# Designing a minibinder against a Treponema pyrophosphokinase

Our target was 2-amino-4-hydroxy-6-hydroxymethyldihydropteridine pyrophosphokinase from Treponema.

Target sequence: MNFVILGVGSNRSWQGNDKLKLLRLAFDKLGALLSELKCSSVYRTKPMYVEDQDDFYNMAVCGYAEDDVSPFDLLKSVNKIEAELGRNRKKEIRNGPRSIDIDIEIFSDRQINTKELQIPHPRIKERAFVLVPALEILGQSADSKIRQTFAEYLLAIDSSGVQKVCDSKDFINIEV

Starting binder: MRFDLDDLSRAELDAVRREETPRIARMLLAALDEGGEAGERRIERLFRLAREFRREMRAARRARQ

In silico complex, binder last:
């Protein structure tokens, strides 16, 4: 079994589902990919690059992938879930509005740097919207080195704009 | 921290930064593990400390440029 952390975000409603509902739908679909699925709280942040758009809602989701599932297999499955929830990469602008965004942040102790997949993300040190929910959920794992590293990254940046908007206990009870 | 960062040389400031970040991070993780209102207050204090430290380090870098 491989321990996995996913970053899940949304800043656009889709087909009558608001951002929080889209995250909840994504969480439900991720239960088919990962065992022992758990979630962080949901956090709100302002968009950084394209400011004329809604705030992002971001969370972390963790669980275990079977030993025969590679990071690239997981990426393919995650991309399919994004498409099911309204992601259309051909019509989207870079760093702009998205119904859903699911990124692989941790896959066991793997380090991958290819064109299609980068784990850990090269800009993770700058991304409080990844680090804050990831640190929340890493308290549920035994890997102290990753936890220490992410804590050091977070202390080096301004995270004051990352605000909890939905506790994990309330999130899990959202109807799907 | 027990001493005023204004009294330190550039080399000493760099050494403090390299040594203190891991220490503060361990304190942050301990506060996260503690949880509850006490843990949350400690987390807030640690982020204030880190913000002040980053501000002082940025000011020192700008003065060198």
């Amino acid at each position: 079994m491989n321990f996995v952390i996913l970053g899940v975000g949304s800043n656009r409603s889709w087909q009558g589902n608001d951002k929080l509902k889209l995250l909840r739908l994504a969480f439900d679909k991720l239960g088919a990919l990962l065992s022992e699925l758990k979630c962080s709280s949901v956090y709100r942040t302002k968009p950084m690059y394209v400011e004329d758009q809604d705030d992002f809602y971001n969370m972390a989701v963790c669980g275990y992938a079977e030993d025969d599932v590679s990071p690239f297999d997981l990426l393919k499955s995650v991309n399919k879930i994004e498409a099911e929830l309204g992601r259309n990469r051909k019509k989207e602008i870079r760093n702009g509005p998205r119904s859903i965004d699911i990124d692989i942040e941790i896959f066991s102790d793997r380090q991958i740097n290819t064109k299609e997949l980068q784990i850990p993300h090269p800009r993770i040190k700058e991304r409080a919207f990844v680090l804050v929910p990831a640190l929340e959920i890493l308290g549920q794992s035994a890997d102290s080195k990753i936890r220490q590293t992410f804590a050091e990254y977070l202390l080096a940046i301004d995270s004051s704009g990352v605000q909890k908007v939905c506790d994990s206990k309330d999130f899990i009870n959202i109807e799907v | 921290m027990r001493f005023d960062l204004d009294d330190l040389s550039r080399a000493e400031l760099d050494a403090v930064r390299r040594e203190e970040t891991p220490r503060i991070a361990r304190m942050l993780l301990a506060a996260l593990d503690e949880g509850g209102e006490a843990g949350e207050r400690r987390i807030e204090r640690l982020f204030r400390l880190a913000r002040e430290f980053r501000r002082e380090m940025r000011a020192a870098r700008r003065a060198r440029q």

None of these binders was made or tested, and every structure and binding effect here is a computed prediction.

## Along the face of helix 1

Let's begin with L29V. In the binder's first helix, L29 rested against the target's R147, Q148 and A151. Predicted binding deteriorated versus our baseline, the starting design. The variant had no reliable placement, so we can only infer that the shorter valine covered this patch less well.

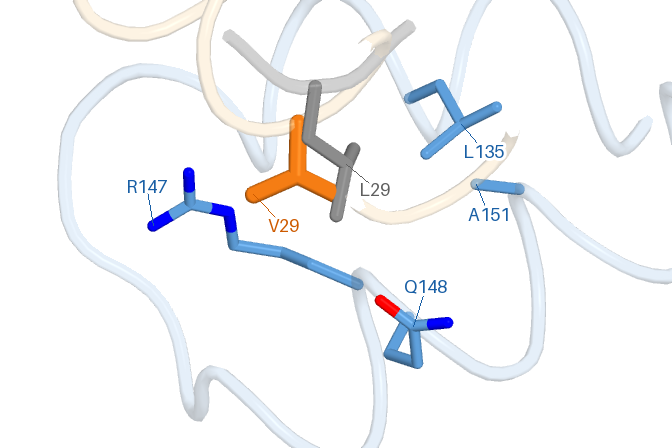
L29V near target L135, R147, Q148 and A151, with the old side chain gray, the new one orange and target residues blue. The close-ups each come from a single predicted structure, whose polar contacts are dashed; the text goes by what most predictions agree on, which may be fewer bonds.

Next came T21S+F47Y. T21, on helix 1, touched the target's E152, while F47, on helix 2, lay against its L154 and L155. Here, predicted binding got worse, and the binding geometry was uncertain. Losing a methyl group or bringing a hydroxyl up to those leucines could each have cost something, but we couldn't separate the two.

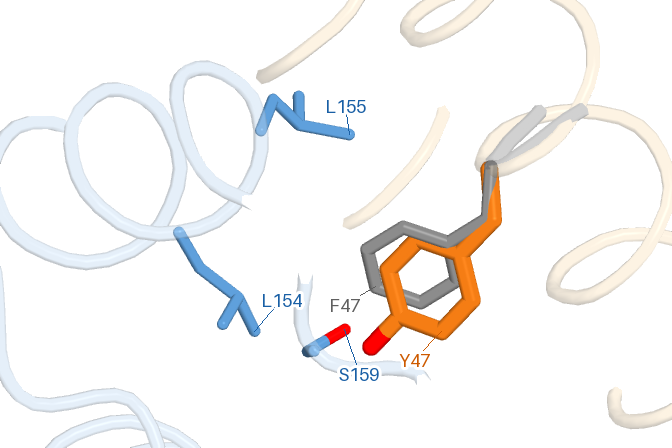
F47Y beside target L154, L155 and S159.

Then we had L28E, at a helix 1 leucine that contacted the target's A151 and L155. This variant showed greatly reduced predicted binding, with no dependable bound structure. A carboxylate probably paid heavily for giving up water against such a nonpolar surface.

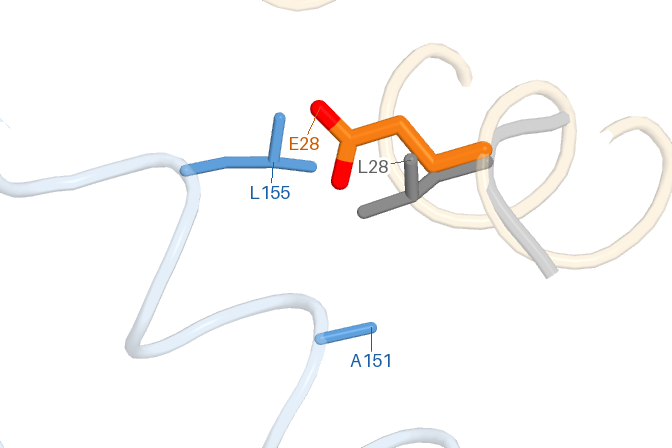
L28E laid onto the earlier design's pose, with target A151 and L155.

Consider A25G+L29R. The binder's A25 sat against target A151 and E152, and L29 covered the patch we met earlier. With both applied, binding was predicted to fall sharply, and the docking was unresolved. Glycine may have loosened the helix, and arginine may have been repelled by the target's R147, though neither was tried alone.

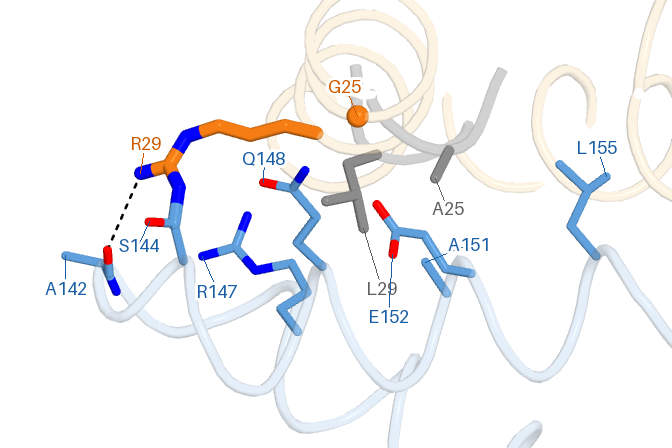
A25G+L29R near target R147, Q148, A151 and E152.

The next design was L29V+L32M, pairing the change beside target R147, Q148 and A151 with one a turn further along, where L32 only grazed R147. In the predictions, it looked neither better nor worse than the baseline. V29 touched R147 and made a backbone hydrogen bond to it, while M32 reached the target's L135. Since L29V alone had hurt, methionine plausibly offset that loss. We still kept the starting design.

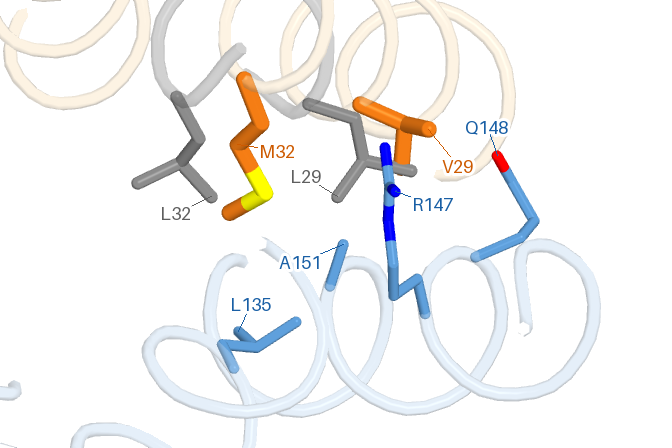
L29V+L32M with target L135, R147, Q148 and A151.

## Helix 1 opposite Q148 and E152

That brought us to P22A. The binder's proline touched target E152 and shared a backbone hydrogen bond with Q148. Predicted binding improved greatly, and this became the baseline. A22 kept the hydrogen bond but lost the E152 contact, so the contacts didn't explain the gain. Alanine may simply have let the helix form more regularly, since proline lacks the amide hydrogen that helices use.

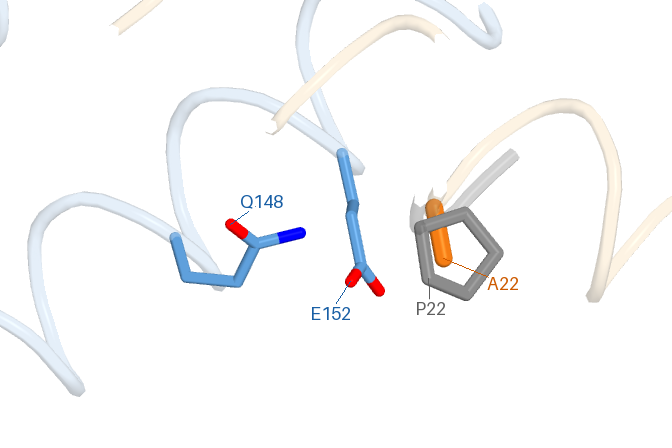
P22A beside target Q148 and E152.

On that background came T21I+E56R. The binder's T21 touched E152, while its E56, on helix 2, had no lasting contact with the target. For this pair, predicted binding got better, and we carried both mutations forward. I21 reached the target's L155 as well as E152, A22 picked up E152, and R56 stayed off the interface. The extra hydrophobic packing was a plausible cause, though an indirect contribution from R56 couldn't be excluded.

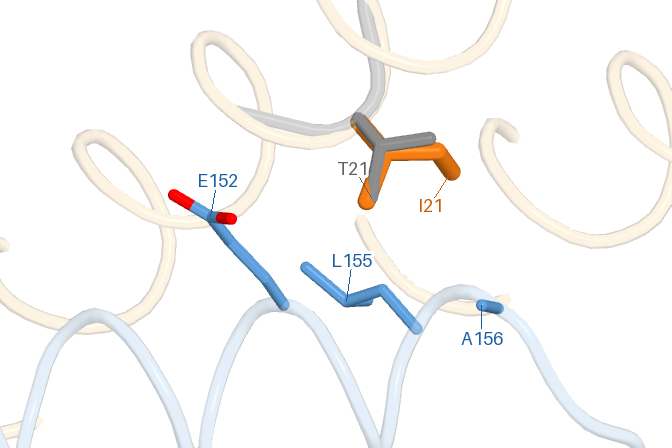
T21I with target E152, L155 and A156.

## Around R147 and the adjoining helical surface

Now take D33N+F47L. On helix 1, D33 formed a salt bridge with the target's R147 and touched Q140, while on helix 2, F47 covered target L154 and L155. The variant showed much weaker predicted binding. N33 hydrogen-bonded to the target's K164 instead, L47 retained only L155, and A22 lost E152. That change of partners suggested the binder had shifted, perhaps because it had lost both a charge pair and a broad aromatic contact.

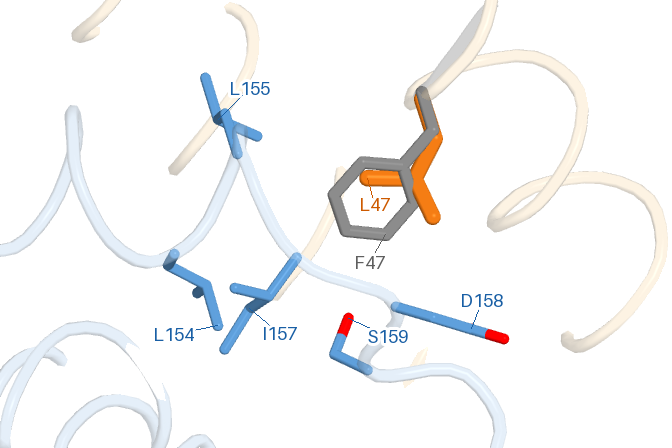
F47L with the old binder laid onto the new pose, showing target L154, L155, I157, D158 and S159.

We then came to L32M alone, again replacing the leucine that just brushed target R147. With it applied, predicted binding was enhanced, and M32 joined A22, I21 and R56 in the baseline. The methionine again settled against the target's L135. Its longer, flexible side chain apparently reached hydrophobic surface that leucine missed, which fitted the compensation we had suspected earlier.

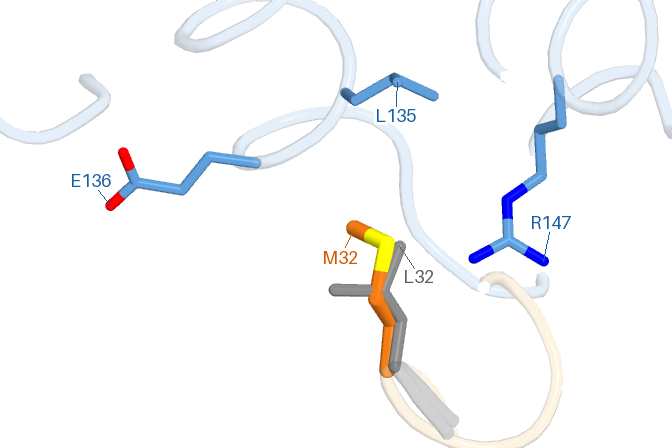
L32M near target L135, E136 and R147.

Next door, D33W replaced the aspartate that paired with target R147 and touched Q140. Computationally, this looked like a far worse binder than the baseline, and it had no trustworthy placement. Tryptophan couldn't form the salt bridge, and its bulk may have been hard to accommodate.

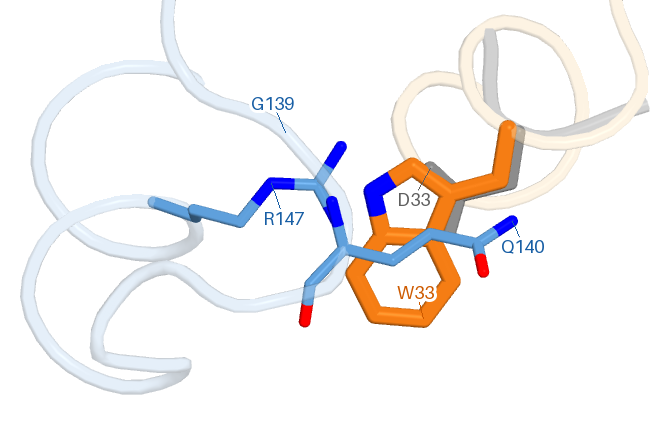
D33W laid onto the earlier design's pose, with target G139, Q140 and R147.

What about D33N alone, at that same contact with R147 and Q140? Predicted binding deteriorated versus the baseline. N33 still hydrogen-bonded to R147, but the salt bridge and the Q140 contact were gone. Because asparagine is nearly the same shape as aspartate, this pointed to the negative charge itself as important.

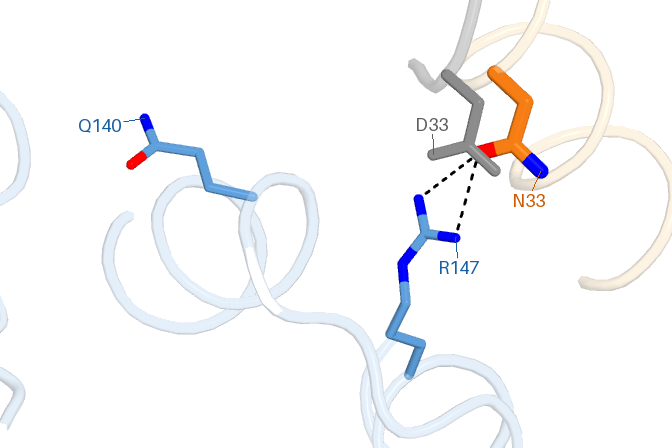
D33N beside target Q140 and R147.

## The helical surface around A151 and L155

We returned to the middle of helix 1 with A25L, where the alanine nestled against target A151 and E152. This time, predicted binding got much worse. L25 kept those contacts and added L155, and M32 gained R147. However, I21 lost both E152 and L155, and A22 lost its hydrogen bond to Q148. The larger side chain seemed to wedge that end of the helix away, so a local gain in contact came at its neighbors' expense.

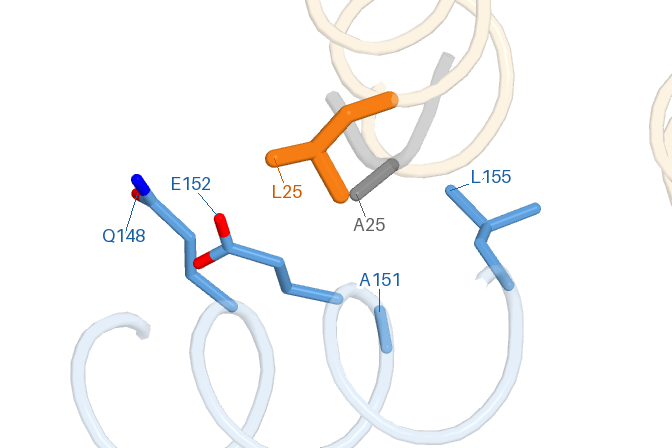
A25L among target Q148, A151, E152 and L155.

Then came L28S+D33P. In this baseline, L28 leaned on the target's L155, and D33 still engaged R147 and Q140. The variant showed severely reduced predicted binding, and no convincing bound arrangement emerged. Serine offered little hydrophobic surface, while proline removed the charge and could have distorted the helix. Either might have been responsible.

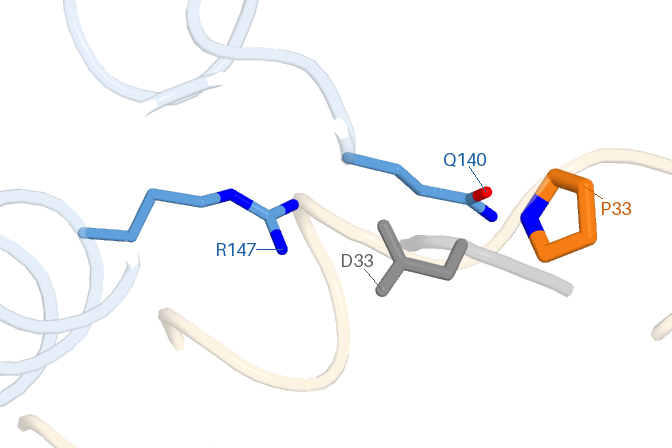
D33P laid onto the earlier design's pose, with target Q140 and R147.

Over on helix 2, we had R54K. The arginine hydrogen-bonded to the backbone of target L155 and I157 and lay against A156. With lysine there, binding was expected to be reduced. K54 kept these same contacts, but the binder's A50 lost touch with L155. Perhaps lysine's compact amino group held the helices together less precisely than arginine's broad guanidinium, although the contacts offered only that small clue.

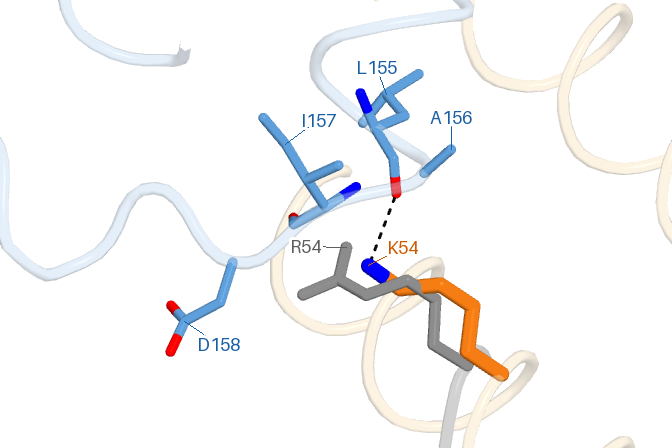
R54K near target L155, A156, I157 and D158.

A turn earlier on that helix, A50G changed the alanine that touched target L155. In the predictions, it looked like a worse binder than the baseline. G50 made no persistent contact with the target. Removing the methyl group probably cost packing, and glycine may also have made the helix less stable.

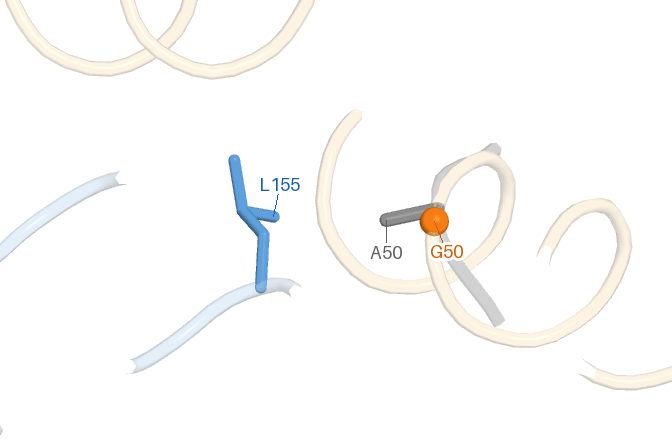
A50G beside target L155.

## The interface as a whole

Our best design, then, was T21I+P22A+L32M+E56R. It was predicted to bind far better than the starting design, with a confidently modelled interface.

Final binder: MRFDLDDLSRAELDAVRREEIARIARMLLAAMDEGGEAGERRIERLFRLAREFRRRMRAARRARQ

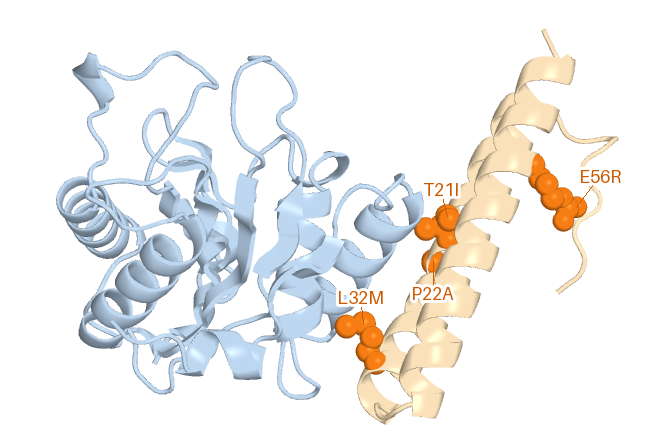
The final complex, with the target pale blue, the binder pale orange and side chains that differ from the start as orange spheres.

So what did this target want? The predictions favored a hydrophobic surface around its L155, supplied by the binder's I21, I24, L28, F47 and A50, although I24 was never varied and the mutations at 21 and 47 came only in pairs. They favored leucine at 29 across target R147, Q148 and A151, and methionine at 32 to reach L135. Alanine was preferred to proline at 22, to leucine at the close-fitting position 25, and to glycine at 50.

On either side of that surface, they favored polar anchors: a negatively charged aspartate at 33 for the target's R147, and arginine at 54 for the backbone of L155 and I157. The things to avoid, by these predictions, were charge at 28, bulk at 25, loss of the charge at 33, and proline or glycine along the contacting helices.